Interviewer: The target is the Asn/Gln amidotransferase domain-containing protein from Octactis speculum: MTSPRPLTSSPRKSPASIVEEEGWRQVTDAAELEAIAWAVLDGHSDDVIQWRTATETKQKKRAGKILKFLVGAGMKSTKGLAAPQRLQQAIETALAAQRQTPFV

The starting nanobody, numbered sequentially along its chain, is: QVQLVESGGGLVQAGASLRLSCAASGSISNYRVDLMGWYRQAPGKQRELVAAIVNPRDTLNYADSVKGRFTISRDRAKNMVYLQMNSLKPEDTAVYYCNFKAFTFNGRSESWGQGTQVTVSS

Structure prediction before any mutation:
Amino acid sequence: MTSPRPLTSSPRKSPASIVEEEGWRQVTDAAELEAIAWAVLDGHSDDVIQWRTATETKQKKRAGKILKFLVGAGMKSTKGLAAPQRLQQAIETALAAQRQTPFV
Amino acid sequence: QVQLVESGGGLVQAGASLRLSCAASGSISNYRVDLMGWYRQAPGKQRELVAAIVNPRDTLNYADSVKGRFTISRDRAKNMVYLQMNSLKPEDTAVYYCNFKAFTFNGRSESWGQGTQVTVSS
């Protein structure tokens, strides 16, 4: 353990300051939230296809369930350090962007 | 494995400019990169995001404290990421780190450089 004499910011109560997967930190940056959203979509391409189909056929309940699943996947991948509402917003934004300009 | 090396730091007076470079090397073509960013850490403070490029749309993100003064860019062919820092202030004094992140459903992986010191005197 090489904590330098850590004058550390360490006795803080922030959840990110006590999570220990090599610098786990609360995910608050919009850049990280966007990157996580794209990674979630990339890792769940079948569900994204199903979300698109549900949206285009106006199956709002089905689309909502898929969105909740995708948000849950992102929460799991961040160990709960991302605010769910912000993560949902980022995922919705990425889903909308993929529909307009799909990537190859 | 990707290795990141920062350069371009130094001691300058307030109002000056510096350009930081981040050279990525190693098995880059085999690595997923979702976010390329510059972070900084001043003594006694937490490391904070300064600027980032987010794939796949190359979305640019900046901390409020640097908007209008700093510009992040990349050169895909040279595997370089840059931070142009204009109108430097003493508050910008920190060690600046280049960081590449990849996110998977199982977690994230990161590569960090060793950092380059930027010191801005009044």
């Amino acid at each position: 353990m090489t904590s330098p004499r850590p004058l550390t910011s360490s006795p803080r109560k922030s959840p990110a300051s006590i999570v220990e997967e090599e610098g786990w930190r609360q995910v608050t940056d919009a850049a990280e939230l966007e990157a996580i959203a794209w990674a979630v979509l990339d890792g769940h391409s079948d569900d994204v296809i199903q979300w698109r189909t549900a949206t285009e056929t106006k199956q709002k309940k089905r689309a909502g369930k898929i969105l909740k699943f995708l948000v849950g996947a992102g929460m799991k991948s961040t160990k709960g350090l991302a605010a769910p509402q912000r993560l949902q917003q980022a995922i919705e934004t990425a889903l909308a962007a993929q529909r307009q300009t799909p990537f190859v | 494995q990707v290795q990141l090396v920062e350069s371009g730091g130094g001691l300058v007076q307030a109002g000056a400019s510096l350009r930081l470079s981040c050279a990525a090397s190693g098995s880059i073509s085999n690595y997923r990169v979702d976010l390329m960013g510059w972070y900084r850490q001043a003594p006694g403070k937490q490391r904070e995001l300064v600027a980032a490029i987010v794939n796949p749309r190359d979305t640019l993100n900046y901390a409020d404290s640097v908007k209008g003064r700093f510009t992040i860019s990349r050169d895909r062919a040279k595997n370089m990421v840059y931070l142009q820092m204009n109108s430097l202030k003493p508050e910008d004094t920190a060690v600046y780190y280049c960081n590449f992140k990849a996110f998977t459903f199982n977690g994230r992986s990161e590569s960090w450089g060793q950092g380059t010191q930027v010191t801005v005197s009044s």

Designer: All the structures and binding outcomes here come from computation, and none is measured.

Interviewer: Does L35Q, in the binder's CDR1, reduce its predicted hold on the target?

Designer: Yes, the predicted hold is greatly reduced. Leucine rests against the target's helical residues A31, E32 and A35, while the glutamine variant has no reliable placement. A polar amide probably suits those alanine methyl groups poorly.

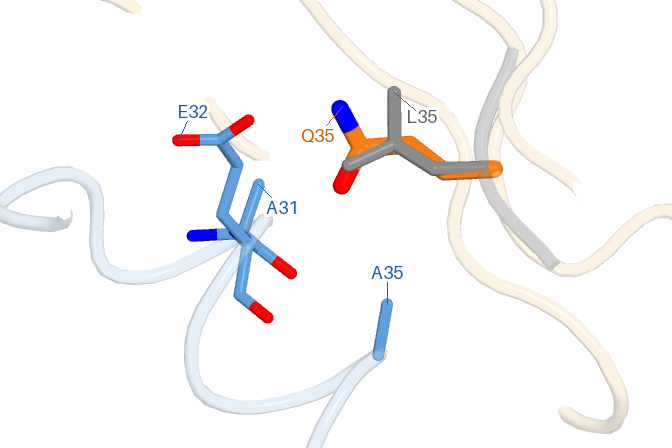
L35Q overlaid on the parent's pose near target A31, E32 and A35, with the old side chain gray, the new one orange and target residues blue. Here and below, any dashes link polar atoms that lie close in one sampled model; some don't hold up in repeat predictions, and the text doesn't count them.

Interviewer: Does L35A bring about stronger predicted binding than the parent sequence?

Designer: No, predicted binding weakens sharply, and the model cannot settle on a complex. Alanine is nonpolar but much shorter than leucine, so covering target A31, E32 and A35 seems to take reach as well as hydrophobicity.

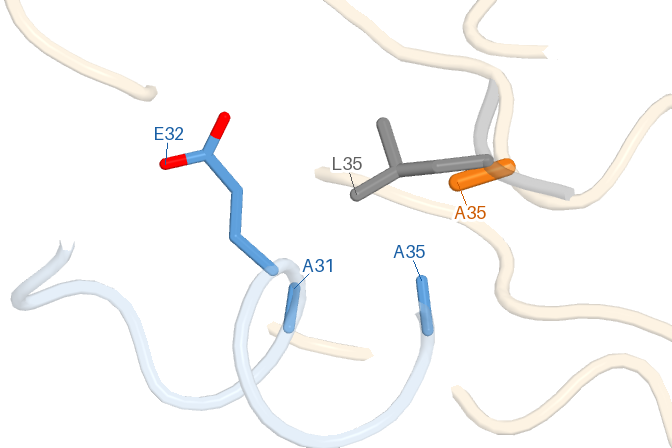
L35A overlaid on the parent's pose near target A31, E32 and A35.

Interviewer: Is the F103L variant, in CDR3, predicted to be a poorer binder than the parent?

Designer: Yes, it is computed to be poorer. The binder's F103 lies against target A35 and I36, and with leucine the docking becomes uncertain. This nonpolar patch may need the broad face of a ring.

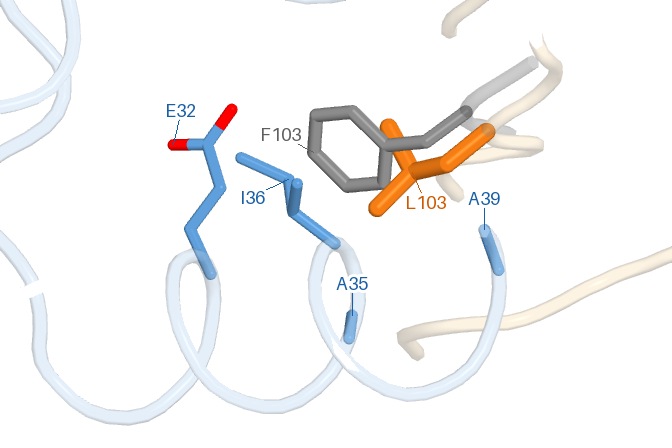
F103L with target E32, A35, I36 and A39.

Interviewer: Predict the consequence of K101R, also in CDR3, for target engagement.

Designer: Probably much weaker engagement. Lysine leans on target E32 and sits near the like-charged target R25. Arginine keeps the charge, yet yields no trustworthy pose, perhaps because its wider guanidinium group fits this space badly.

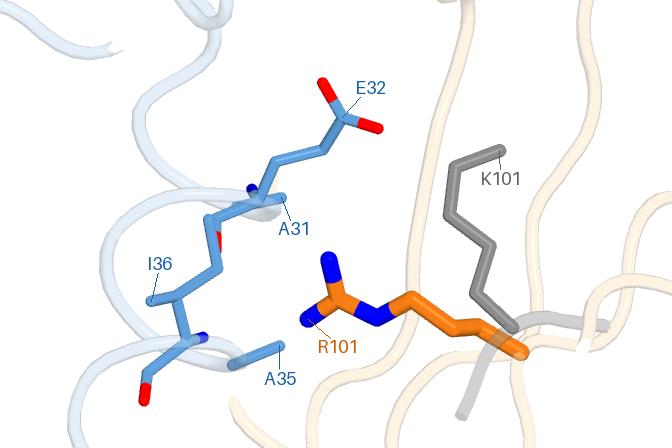
K101R overlaid on the parent's pose near target A31, E32, A35 and I36.

Interviewer: Is G107S, in the same loop, a neutral change for predicted binding?

Designer: Yes, roughly neutral in the model, so the parent stays. Glycine only grazes target S77, and serine makes no lasting contact, although the binder moves somewhat. The position appears peripheral.

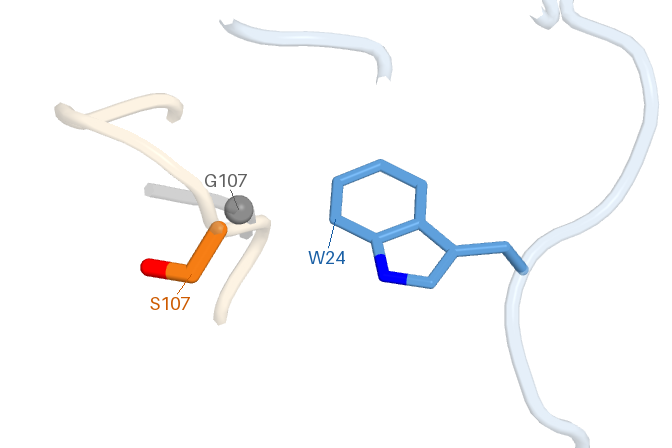
G107S near target W24, with the parent overlaid on the variant's pose.

Interviewer: Does N61Y, in CDR2, make this a better or a worse binder in the predictions?

Designer: A better predicted binder, and the variant becomes the parent sequence. Asparagine touches only target A31. Tyrosine spreads across A30, A31 and E34 and hydrogen-bonds to E34. It plausibly suits this spot because a ring can cover exposed alanines while a hydroxyl meets a carboxylate.

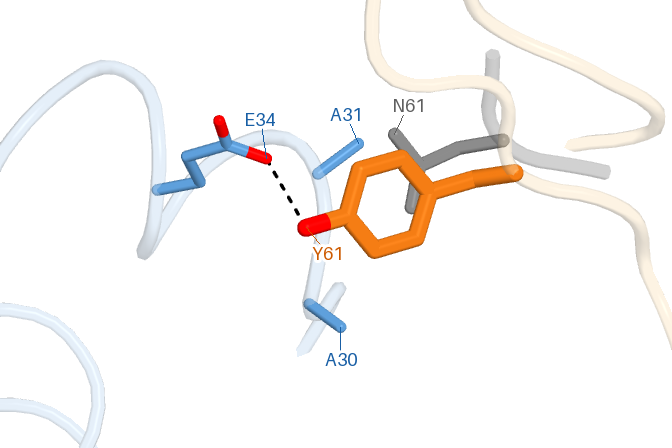
N61Y with target A30, A31 and E34.

Interviewer: Does V54R, also in CDR2, loosen the modelled hold on the target?

Designer: Yes, the modelled hold is far looser. Valine nestles against target A31, E34 and A35, whereas the arginine variant cannot be placed with confidence. Pairing with E34 might look attractive, but the space is probably too tight for a long side chain.

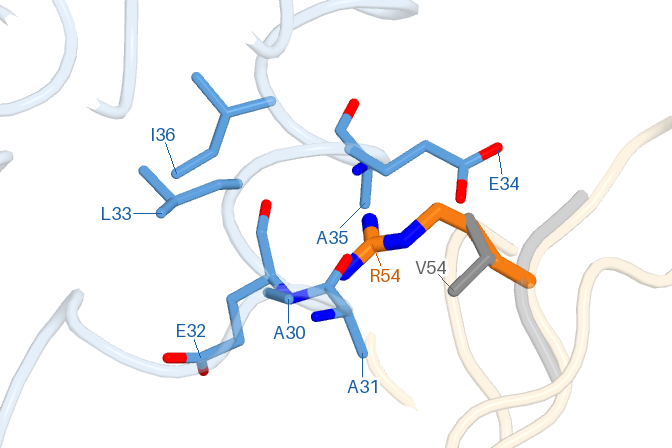
V54R overlaid on the parent's pose near target residues A30 through I36.

Interviewer: Does F105I, in CDR3, give stronger predicted binding than the parent?

Designer: No, predicted binding roughly matches the parent's, and the mutation is not kept. Phenylalanine lies on target G43 and H44, where the helix gives way to a loop. Isoleucine just brushes H44 and S77 as the binder adjusts, so the ring itself seems dispensable.

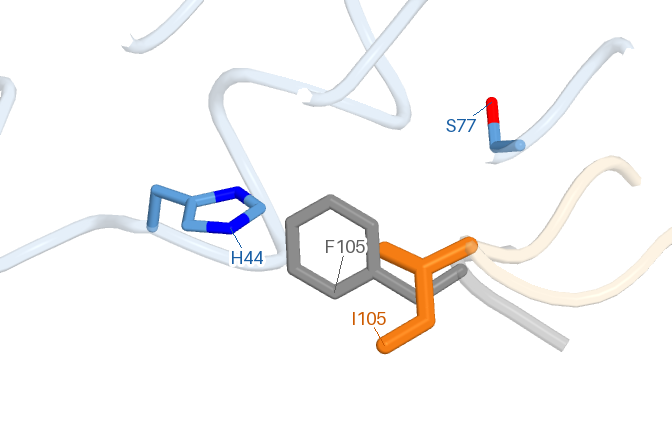
F105I with target H44 and S77, with the parent overlaid on the variant's pose.

Interviewer: Is the F105E variant expected to be a poorer binder than the parent?

Designer: Yes, it is predicted to be far poorer. The binder docks differently, and glutamate leaves target G43 and H44 for a glancing touch on K79. Since isoleucine is tolerated, I infer that this position needs nonpolar character, or at least no negative charge.

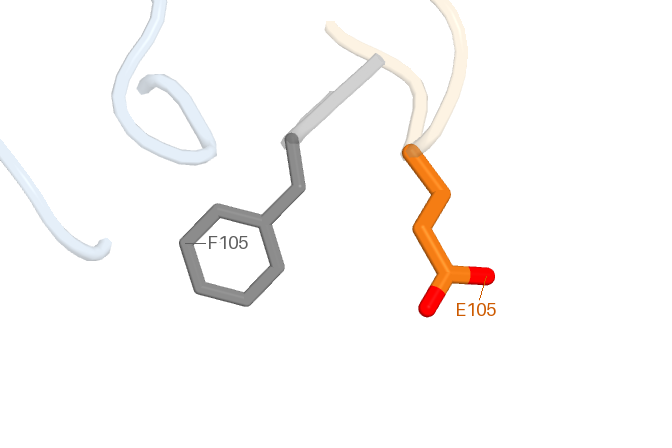
F105E, with the parent overlaid on the variant's pose.

Interviewer: What do you predict for target engagement with V54I?

Designer: Probably much weaker engagement. Isoleucine meets the same target residues as valine, A31, E34 and A35, so the contacts alone do not explain it. The binder does shift, and together with the arginine result that suggests little room for anything larger than valine.

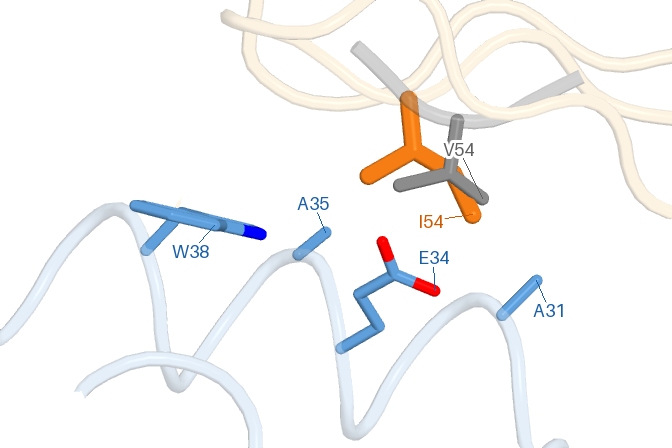
V54I with target A31, E34, A35 and W38.

Interviewer: Is T59D, in CDR2, neutral as far as predicted binding goes?

Designer: No, it is computed to be severely detrimental. Threonine sits against target E34 and hydrogen-bonds to it, while the aspartate variant finds no dependable pose. Replacing a hydroxyl donor with a carboxylate probably turns that attraction into repulsion.

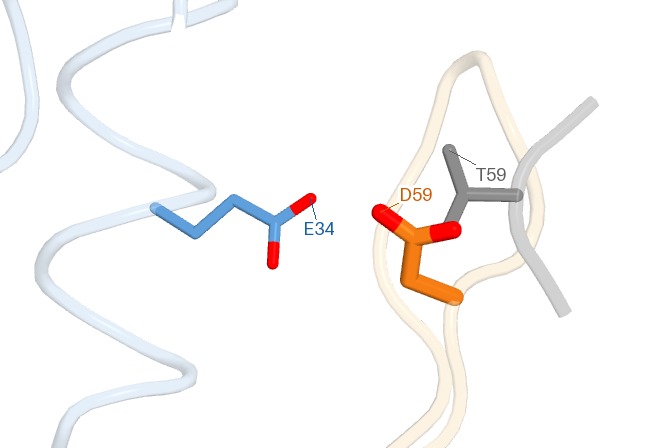
T59D with target E34.

Interviewer: Does L35K turn this into a better or a worse predicted binder?

Designer: A much worse one in the model. In the current parent, leucine contacts target A31 and E32, and with lysine no convincing complex emerges. Any attraction to E32 apparently fails to replace leucine's nonpolar fit, in line with the glutamine and alanine variants.

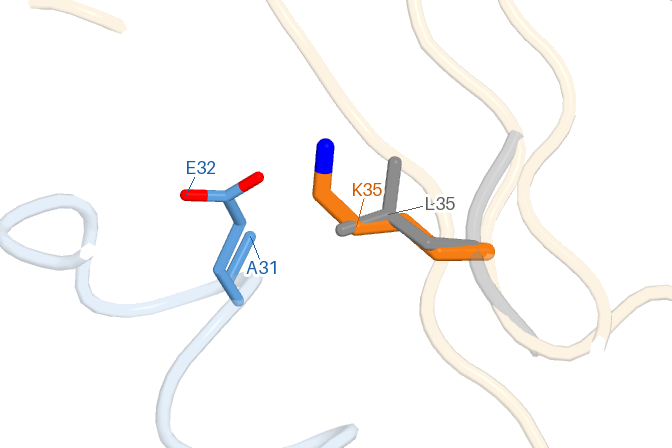
L35K overlaid on the parent's pose near target A31 and E32.

Interviewer: Does A102G, in CDR3, reduce the predicted hold?

Designer: No, the predicted hold becomes firmer, and this is the new parent sequence. Neither alanine nor glycine touches the target consistently. The binder shifts, its Q46 reaching target E21 while its Y61 loses packing against target E34. Those contacts do not clearly explain the gain, though glycine's flexibility may help the loop settle.

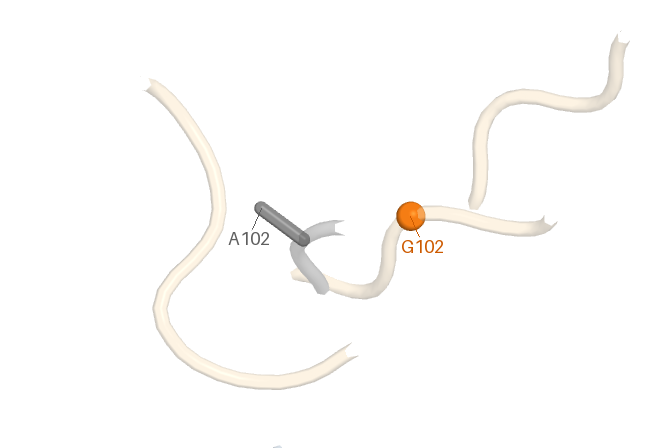
A102G in the binder's CDR3.

Interviewer: With G102 in place, does L35K bring stronger predicted binding than the parent?

Designer: No, predicted binding again weakens drastically. Leucine still lies against target A31 and E32, and the lysine variant still lacks a reliable placement. The preference for leucine seems to survive the change in CDR3.

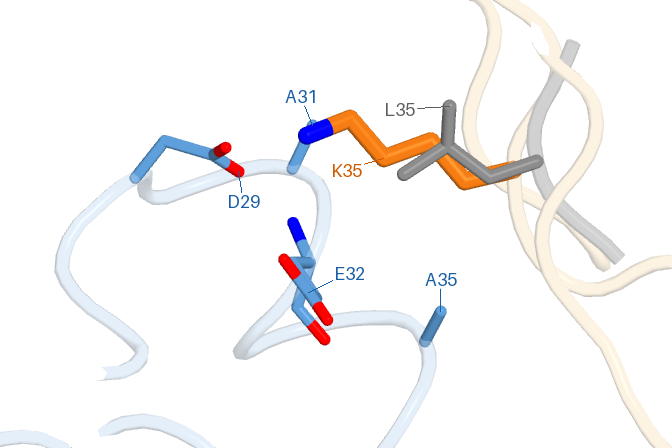
L35K overlaid on the G102 parent's pose near target D29, A31, E32 and A35.

Interviewer: Is the R32N variant, in CDR1, a poorer predicted binder than the parent?

Designer: Yes, far poorer by prediction. Arginine forms a salt bridge with target D42. Asparagine still touches D42 and hydrogen-bonds to it, but offers no charge pairing, which is probably the main cost.

The pose moves too. The binder's Y39 and R108 gain hydrogen bonds to target D29 and the G23 backbone, but its K101 approaches the like-charged target R25. Its Q46 and P56 also come away from target E21 and W38, respectively.

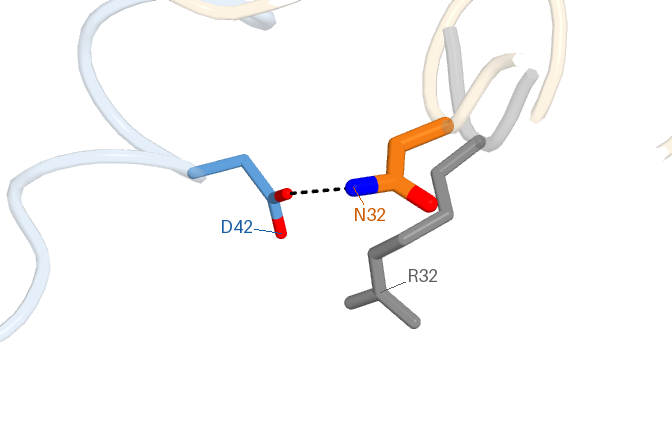
R32N with target D42, with the parent overlaid on the variant's pose.

Interviewer: Predict what P56V, in CDR2, does to target engagement.

Designer: Probably stronger engagement, and the variant becomes the parent sequence. Valine, like proline, rests against the target's aromatic W38 and F103. The new contacts appear elsewhere as the binder shifts: its R32 hydrogen-bonds to the backbone of target F103, and its V33 settles against that same residue. Removing proline's backbone constraint may permit this fit while keeping a nonpolar side chain against the rings.

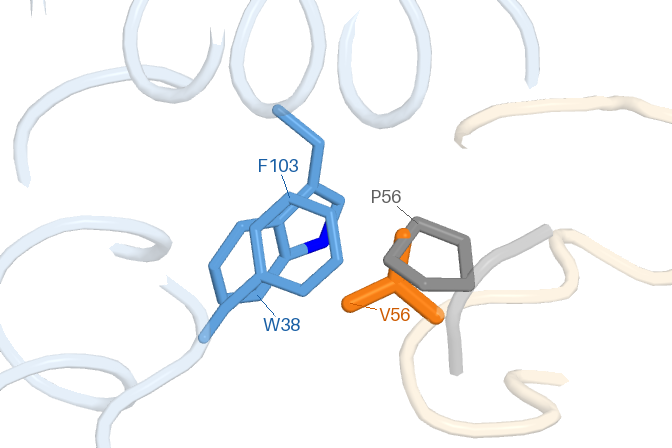
P56V with target W38 and F103.

Interviewer: Is Y61A a neutral change in the predictions?

Designer: No, it is predicted to be highly detrimental. In this parent, tyrosine covers target A30, A31 and E34 and hydrogen-bonds to E34. Alanine keeps no stable contact, and the binder adopts another pose. As with the earlier asparagine, a smaller residue seems unable to span this patch.

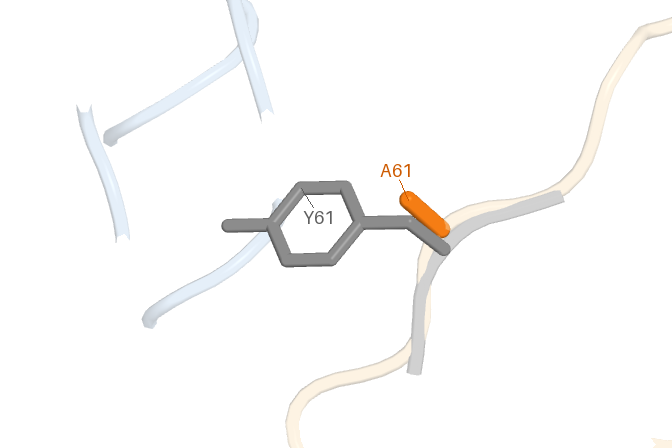
Y61A, with the parent overlaid on the variant's pose.

Interviewer: Does F103M in the binder make it better or worse, as modelled?

Designer: A much worse predicted binder. Phenylalanine now contacts target E32, A35 and I36, whereas methionine meets E34 and A35 in a shifted pose. The binder's F105 also loses target G43. Both leucine and methionine are hydrophobic, so the ring's shape probably matters here.

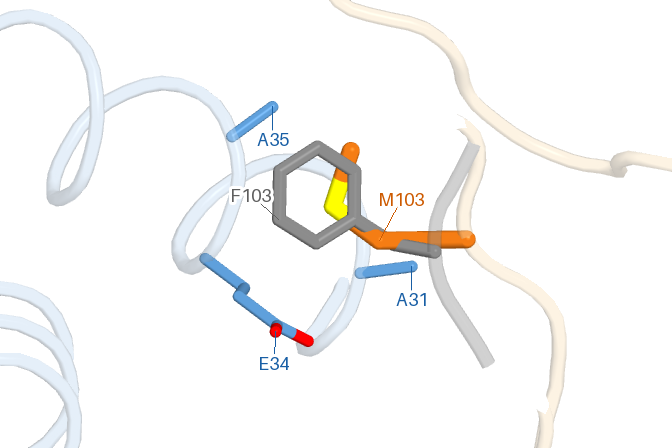
F103M with target A31, E34 and A35, with the parent overlaid on the variant's pose.

Interviewer: Which design comes out best overall?

Designer: N61Y/A102G/P56V, which has a confidently modelled interface and is predicted to bind far better than the starting nanobody. Its sequence is: QVQLVESGGGLVQAGASLRLSCAASGSISNYRVDLMGWYRQAPGKQRELVAAIVNVRDTLYYADSVKGRFTISRDRAKNMVYLQMNSLKPEDTAVYYCNFKGFTFNGRSESWGQGTQVTVSS

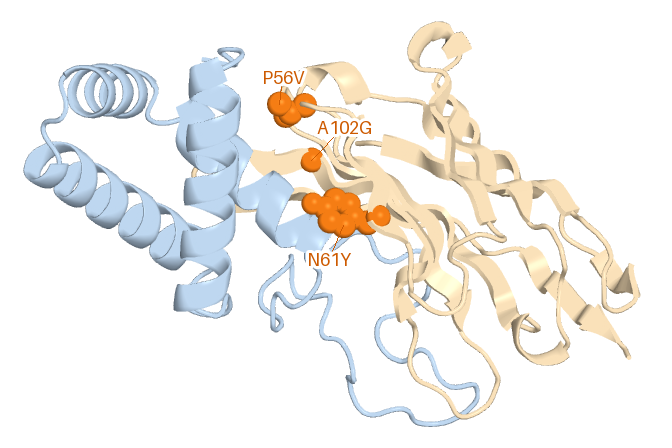
The whole final complex, with the target pale blue, the binder pale orange and side chains that differ from the start shown as orange spheres.

Interviewer: What does this target want from a binder?

Designer: The predictions favor closely fitted nonpolar side chains along the target's alanine-rich helix, from A30 to A39. On the binder, that means leucine at 35, compact valine at 54, an aromatic ring at 103, and tyrosine at 61, which also hydrogen-bonds to target E34. Valine is preferred to proline at binder position 56, against target W38 and F103.

The target's acidic residues call for matching partners: the binder's R32 for D42, its T59 hydroxyl for E34, and its K101 beside E32. In the final model, binder R108 also forms a salt bridge with target E32, and binder E110 with target R25, though neither position is varied. Within CDR3, glycine is favored at 102, phenylalanine or isoleucine serves at 105, and 107 tolerates serine.

The predictions argue against polar or shortened replacements at binder position 35, extra bulk at 54, small residues at 61, negative charge at 59 or 105, and losing the positive charge at 32. They also warn against assuming that similar residues are interchangeable, since V54I, K101R and F103L all weaken modelled binding.